A glutamine on a helix near the C-terminus of Cytophaga arsenate reductase sits at the heart of the site considered here, among valine, leucine and isoleucine side chains ringed by charged groups. A 77-residue minibinder lays two helices across this surface. All the structures and outcomes below are model predictions, untested by experiment.

Target sequence: MPNITLFGIKNCDTMQKAFHWLDSKHIAYTFHDFKKGNLTQEDVSFWLKDLTIEEVINKKGTTWKKLSEDEKNAVSNENAAIELILKNPSLVKRPLVQMGKKHVVGFNPEQWDILFS

Starting binder: QALSAAEQRFLRLFRKFIAYVRRRRRRRRARRRRRGRPTAADAEEEAAEDRQDRRIFALLIEKYLRELRQEQAQQQQ

In silico complex, binder last:
């Protein structure tokens, strides 16, 4: 099993469900908390080698809805999307799960049962 | 011809994967019958779901190939 890293925010209900699920299955993981201020351009660039911008960014939350139209339109450019994510980490869909060079997004027990069995 | 442990695990997980994809696709079709054509936002979300399906399948394949290589290495020792 490759190393598993979860990116997200610790005090999010969805993240807590994901931690509990992994713990209950005795699955080891590393947690990277966005709130500790260590999300880097390199981290986000690495995600985007595998994921599309549309797969990473949550456009249904309040953070996205508060963005200017110029910011929303610029997100189609990868460099602009990276800058926006670094300024607004809450835009990232969570958990973002990294397993080597591959990623999956979101907590879904049916998907996770397939992935981690 | 007996299947190896890696092949048995892959087939079990592949069956679960196919069942999951079929259930989700049935829910999508039922939603469309009730609400009609998807909005642009719905279409984007459906595309993201389809991409995730492909990611999960690719990960199943990687796990299978890794386990096969492990089995072959153990047999050669």
């Amino acid at each position: 099993m490759p190393n598993i890293t979860l990116f997200g925010i610790k005090n999010c209900d969805t993240m807590q469900k994901a931690f509990h699920w992994l713990d209950s299955k005795h699955i080891a993981y590393t947690f990277h908390d966005f709130k500790k201020g260590n999300l880097t351009q390199e981290d986000v660039s690495f995600w985007l080698k595998d994921l599309t911008i549309e797969e990473v960014i949550n456009k249904k939350g309040t953070t996205w809805k508060k963005l200017s139209e110029d910011e929303k339109n610029a997100v189609s450019n990868e460099n602009a999307a990276i800058e926006l994510i670094l300024k607004n980490p809450s835009l990232v869909k969570r958990p973002l799960v990294q397993m080597g060079k591959k990623h999956v997004v979101g907590f879904n027990p049916e998907q996770w049962d397939i992935l981690f069995s | 011809q007996a299947l190896s442990a890696a092949e048995q695990r892959f087939l079990r997980l592949f069956r679960k994967f196919i069942a999951y994809v079929r259930r989700r696709r049935r829910r999508r079709r039922a939603r469309r019958r009730r609400r009609g054509r998807p909005t642009a936002a719905d279409a984007e979300e459906e595309a993201a779901e389809d991409r995730q399906d492909r990611r999960i399948f690719a990960l199943l394949i990687e796990k299978y190939l890794r386990e096969l290589r492990q089995e072959q290495a153990q047999q050669q020792q």

That glutamine is the target's Q111. Each step alters the best design so far, initially the starting binder, and is judged against it.

## Step 1: Q52N

Binder Q52, on the second helix, packs against target V104 and hydrogen bonds to Q111 and the backbone of V105. Q52N shortens it by a methylene group. The binder with Q52N should bind the target far less avidly than the starting design.

Asparagine keeps only the bond to Q111. It probably lacks the reach to engage the target's strand and helix fully at once. Glutamine stays.

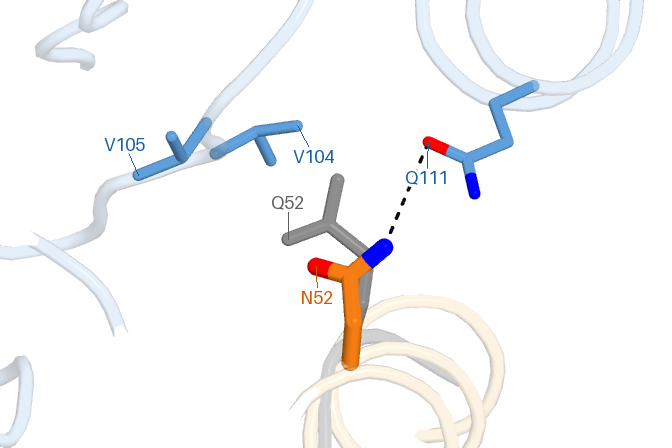
Q52N beside target V104, V105 and Q111, with the old side chain gray, the new one orange and target residues blue. Each close-up shows one of several predicted models, with close polar atoms joined by dashes; the text counts only contacts that most of the models share.

## Step 2: E44Y

E44Y replaces a second-helix glutamate that forms a salt bridge with target K59 but lies near the like charge of target E54. Given E44Y, the model would expect binding that is essentially unaltered.

Tyrosine rests against both residues and hydrogen bonds to the E54 backbone. New packing and relief from repulsion may simply offset the lost attraction. The substitution is not kept.

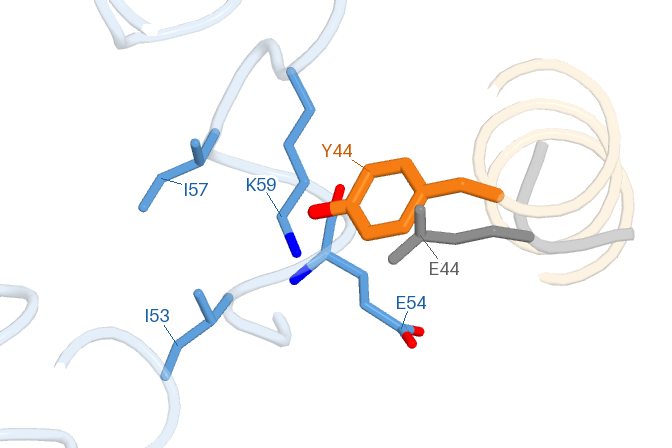
E44Y with target I53, E54, I57 and K59.

## Step 3: R55L

Binder R55, on the second helix, forms salt bridges with target D50 and E55, hydrogen bonds to the D50 backbone and lies against D50 and L51. One would expect the R55L variant to bind the target more weakly than the best design so far.

Leucine trades all of this for contact with target K102. An acidic patch likely suits a long, positive hydrogen-bond donor better than a hydrocarbon, and arginine remains.

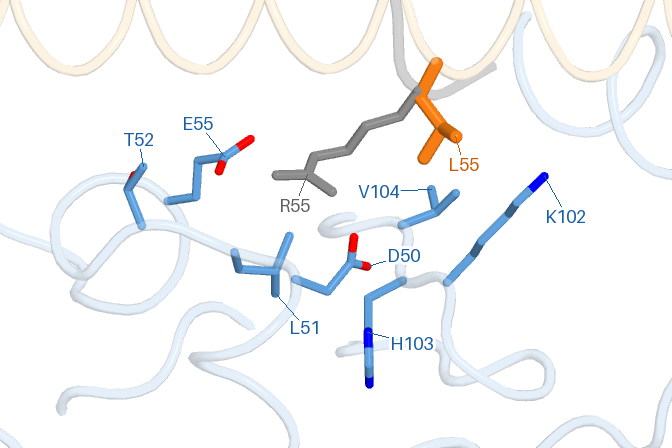
R55L among target D50, L51, E55 and K102.

## Step 4: E46N and Q52N

E46N alters a second-helix residue with no lasting target contact, while Q52N shortens the glutamine spanning target V104, V105 and Q111. In this model, the pair appears to leave the binder much worse at binding the target.

N46 also stays clear of the target, and N52 holds only Q111. The result resembles Q52N alone, suggesting that E46N offers no rescue. Both are dropped.

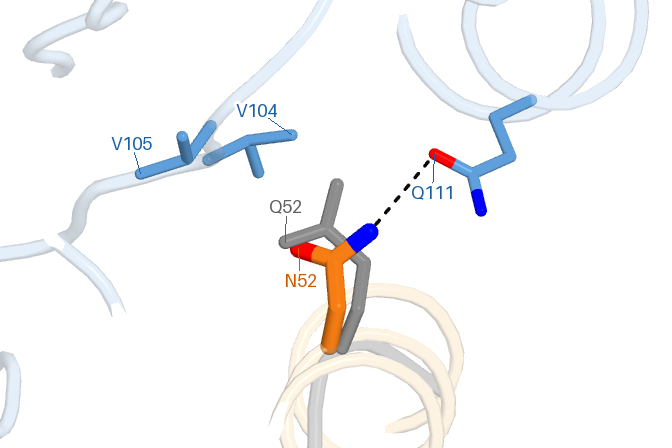
Q52N with target V104, V105 and Q111.

## Step 5: E49M and Q52N

Here Q52N, facing the same target residues, accompanies E49M, at another second-helix position without steady contact. The binder with both should bind the target less avidly than the best design so far.

M49 finds no partner. N52 retains the bonds to target V105 and Q111 but leaves the packing on V104 to binder I56, so hydrogen bonds alone seem insufficient. The predicted loss is milder than with Q52N alone, though no contact by methionine explains why. Neither is kept.

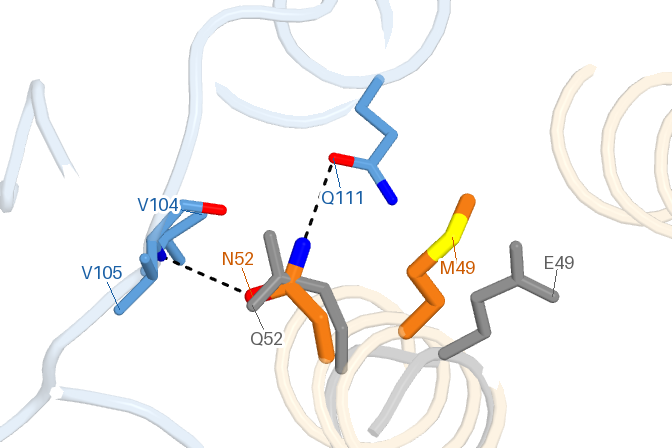
Q52N and E49M with target V104, V105 and Q111.

## Step 6: R9L and R51K

R9L replaces a first-helix arginine that grazes target S117. R51K replaces a second-helix arginine that lies against target T52 and E55, forming a salt bridge with the latter. Given both, the model would expect binding that is about the same.

L9 makes no lasting contact, and K51 touches E55 without the salt bridge. That bridge may be dispensable, although the two substitutions cannot be judged separately. The arginines stay.

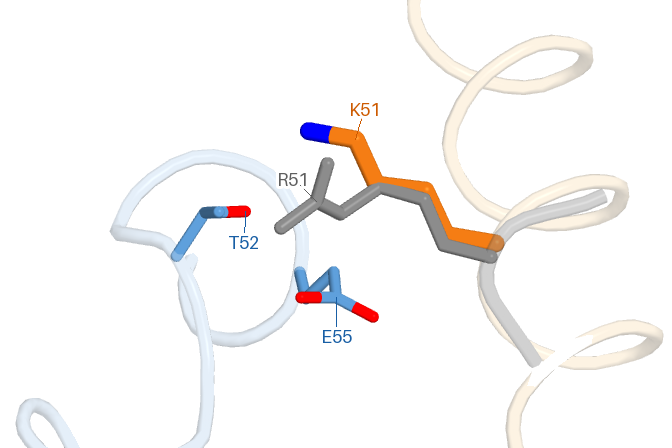
R51K beside target T52 and E55.

## Step 7: F17L and K63R

F17L changes a first-helix residue resting on target I114. K63R changes a second-helix lysine that hydrogen bonds to the backbone of target L115 and S117. One would expect this variant to bind the target more tightly than the best design so far.

L17 still meets I114, while R63 bonds only to S117. Leucine may fit more comfortably, or arginine may suit the end of the target chain, but the contacts do not explain the gain or say which deserves credit. Both are carried forward.

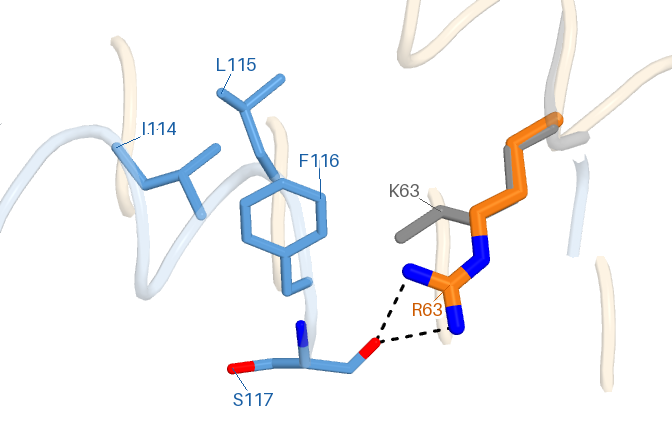
K63R near target I114, L115, F116 and S117.

## Step 8: Q52N

Q52N is now made in the binder carrying L17 and R63, where glutamine still engages target V104, V105 and Q111. In this model, it appears to leave the binder worse at binding the target.

Asparagine merely brushes all three. Its shorter reach is again the likely cause, and Q52 is retained.

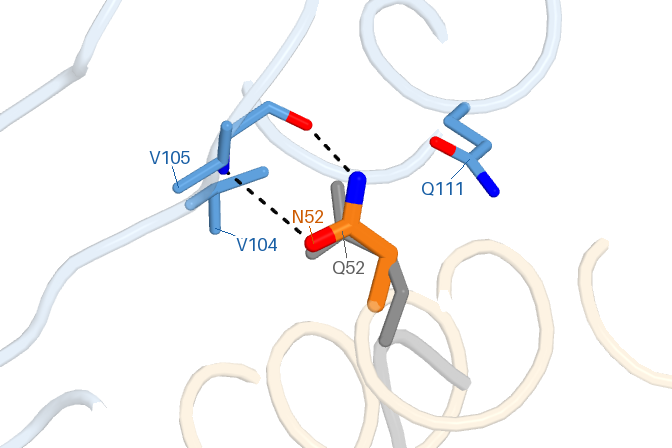
Q52N facing target V104, V105 and Q111.

## Step 9: L13W and Q52Y

L13W enlarges a first-helix residue touching target I114, and Q52Y puts an aromatic ring in place of the amide bonded to target V105 and Q111. The binder with both should bind the target far less avidly than the best design so far.

W13 keeps I114 and adds a hydrogen bond to target S117. Y52 packs on V104, V105 and Q111 without hydrogen bonding, while binder K16 and Y20 lose their polar links to target D113 and Q111. Tyrosine is a plausible culprit, but either bulky residue could disturb the fit. Both are discarded.

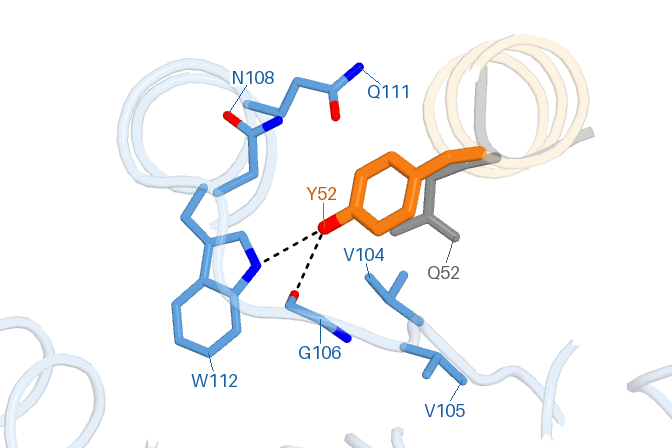
Q52Y among target V104, V105, N108 and Q111.

## Step 10: L59F

Binder L59, on the second helix, nestles against target M99, K102 and L115. Given L59F, the model would expect binding that is diminished.

Phenylalanine keeps M99 and L115 but loses K102. Both side chains are hydrophobic, so shape probably matters, with branched leucine fitting better than a flat ring. Leucine stays.

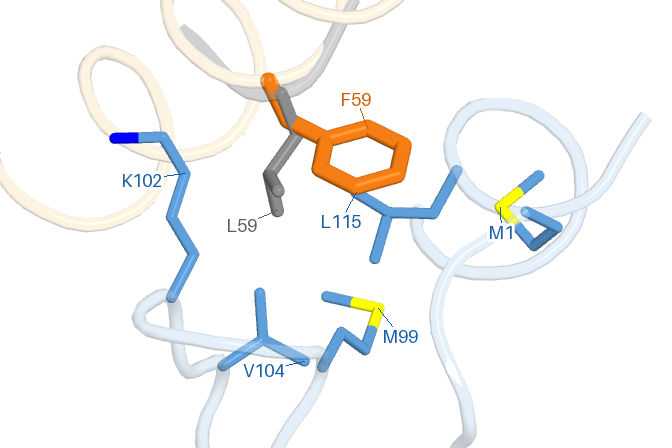
L59F with target M99, K102 and L115.

## Step 11: A58E

A58E places an acid on the second helix, where alanine makes no steady target contact. One would expect the A58E variant to bind the target more tightly than the best design so far.

Glutamate lies along target K102 and forms a salt bridge with it. Binder R55 shifts from target D50 to the H103 backbone, and binder Q52 adds packing on V105. Giving the lysine an opposite charge is the likeliest source of the gain. A58E is carried forward.

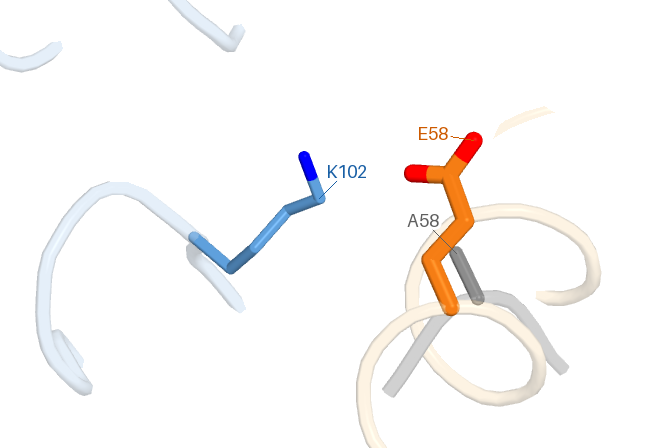
A58E beside target K102.

## Step 12: R29E and Q52N

R29E reverses a first-helix charge that has no steady target partner. Q52N shortens the glutamine now packed on target V104, V105 and Q111 and bonded to the last two. In this model, the pair appears to leave the binder worse at binding the target.

E29 stays out of contact. N52 holds V104 and V105 but lets go of Q111, and binder Y20 loses its bond to Q111 too. The substitutions are not separated here, but asparagine again makes only part of glutamine's contacts. Neither is adopted.

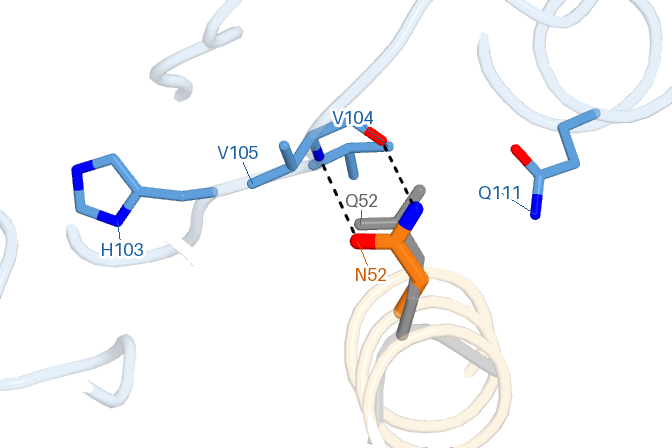
Q52N near target H103, V104, V105 and Q111.

## Step 13: E45D

E45D shortens a second-helix acid that forms a salt bridge with target K60. The binder with E45D should bind the target about as avidly as the best design so far.

Aspartate preserves the bridge, perhaps because a flexible lysine on a loop can adjust to either length. E45 is left in place.

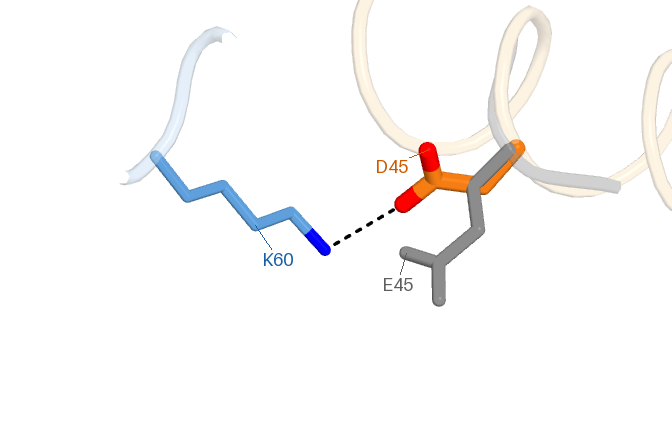
E45D beside target K60.

## Step 14: Y20I

Binder Y20, on the first helix, packs on target E110 and Q111 and hydrogen bonds to N108 and Q111. Given Y20I, the model would expect binding that is largely unaltered.

Isoleucine touches only E110. The tyrosine's bonds may contribute little overall, since exposed polar groups can bond to water instead. The substitution is not taken up.

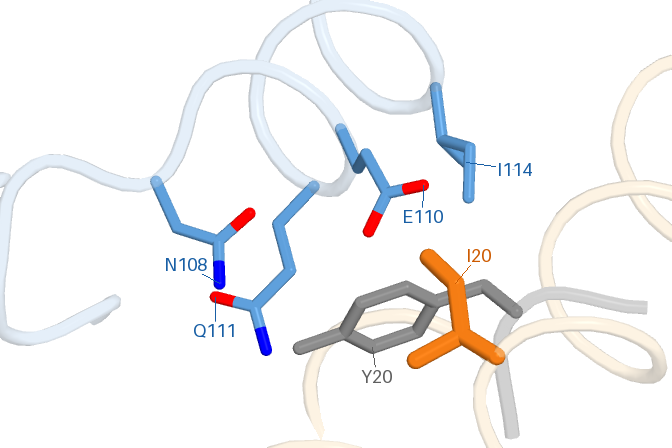
Y20I with target N108, E110, Q111 and I114.

## Step 15: E45T

E45T removes the binder charge paired with target K60. One would expect this variant to bind the target about as tightly as the best design so far.

Threonine makes no lasting contact, and the neighboring bridge from binder E44 to target K59 also disappears. Together with E45D, this suggests that charge pairing along this loop matters little. The design stays as it is.

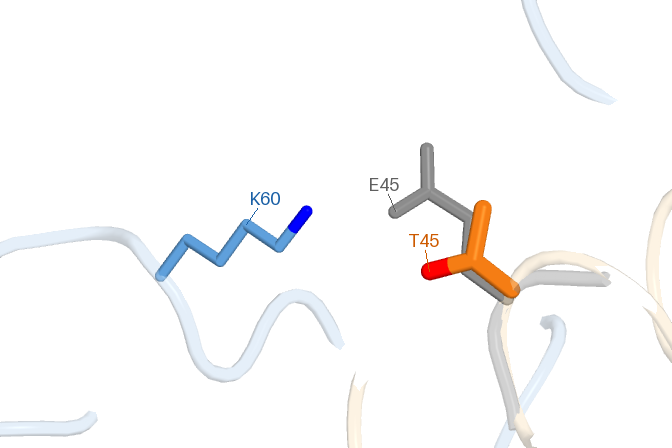
E45T near target K60.

## Step 16: E62F

E62F replaces a second-helix glutamate that only skims target K102. In this model, it appears to leave the binder worse at binding the target.

Phenylalanine finds no steady partner. Elsewhere, binder R55 regains target D50, while binder E44 parts from target E54 and K59. These shifts do not clearly explain the result, though an acid near K102 may help even at a distance. E62 is retained.

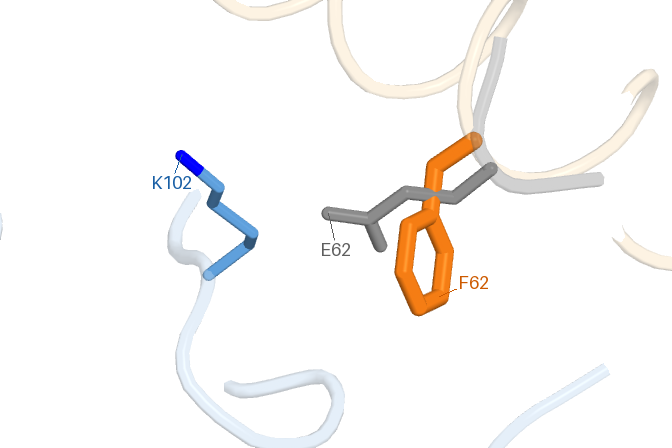
E62F near target K102.

## Step 17: Q52E

Q52E keeps the length of the side chain spanning target V104, V105 and Q111 but turns its amide into a carboxylate. The binder with Q52E should bind the target far less avidly than the best design so far.

Only the bond to Q111 survives at this position. A carboxylate cannot donate a hydrogen bond to a backbone carbonyl and is costly to bury, so length alone is probably not enough. Glutamine stays.

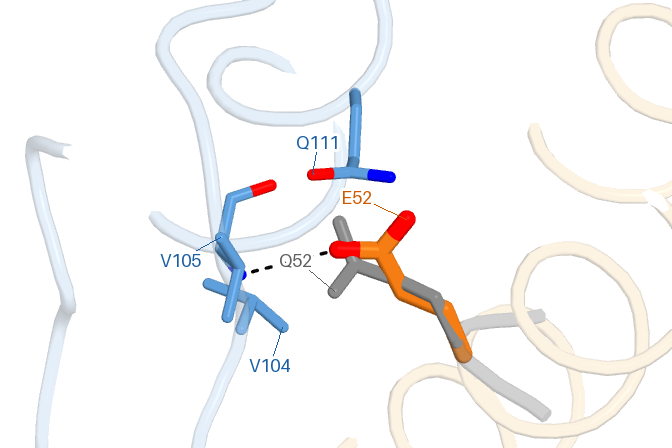
Q52E with target V104, V105 and Q111.

## Step 18: R9Q

R9Q neutralizes the first-helix arginine that brushes target S117. Given R9Q, the model would expect binding that is practically unaltered.

Glutamine makes the same glancing contact, consistent with a position on the fringe of the interface. The substitution is not kept.

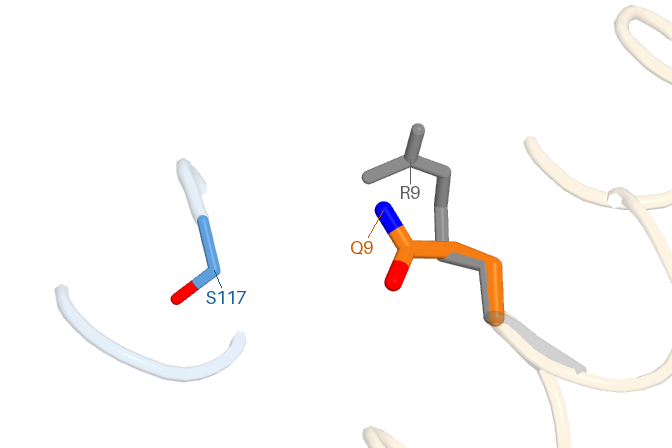
R9Q near target S117.

## What this target wants

The best design overall carries F17L, A58E and K63R. It has a confidently modelled interface and is predicted to bind better than the starting binder.

Final binder: QALSAAEQRFLRLFRKLIAYVRRRRRRRRARRRRRGRPTAADAEEEAAEDRQDRRIFELLIERYLRELRQEQAQQQQ

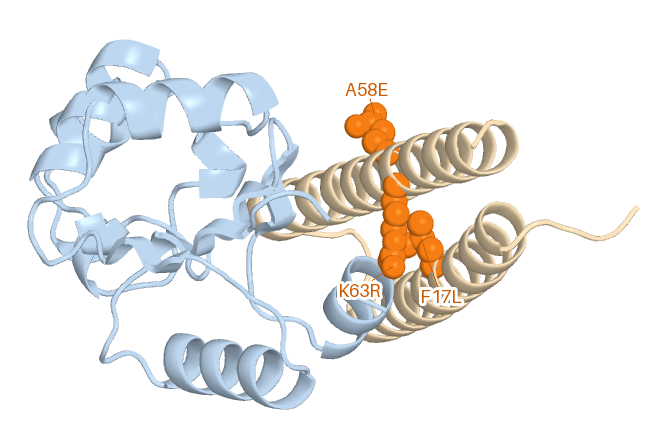
The final complex, with the target pale blue, the binder pale orange and the side chains changed by F17L, A58E and K63R as orange spheres.

Above all, the predictions favor glutamine at binder position 52, where a neutral amide of sufficient length joins target V104, V105 and Q111. Around it, binder L13, L17 and L60 cover target I114, while I56 and L59 meet L115. Leucine is preferred to phenylalanine at 59, and L17 is favored together with R63, which bonds to the target's terminal backbone.

The predictions also favor complementary charges beside this core: arginine at binder position 55 for target E55 and the nearby backbone, and glutamate at 58 and 62 near target K102. Binder positions 9, 20, 44, 45 and 51 appear tolerant of the substitutions tried, even when salt bridges or hydrogen bonds are lost. The changes they argue against are shortening or charging Q52, adding bulky aromatics at 13 and 52 together, and replacing R55 or E62 with a hydrophobic side chain.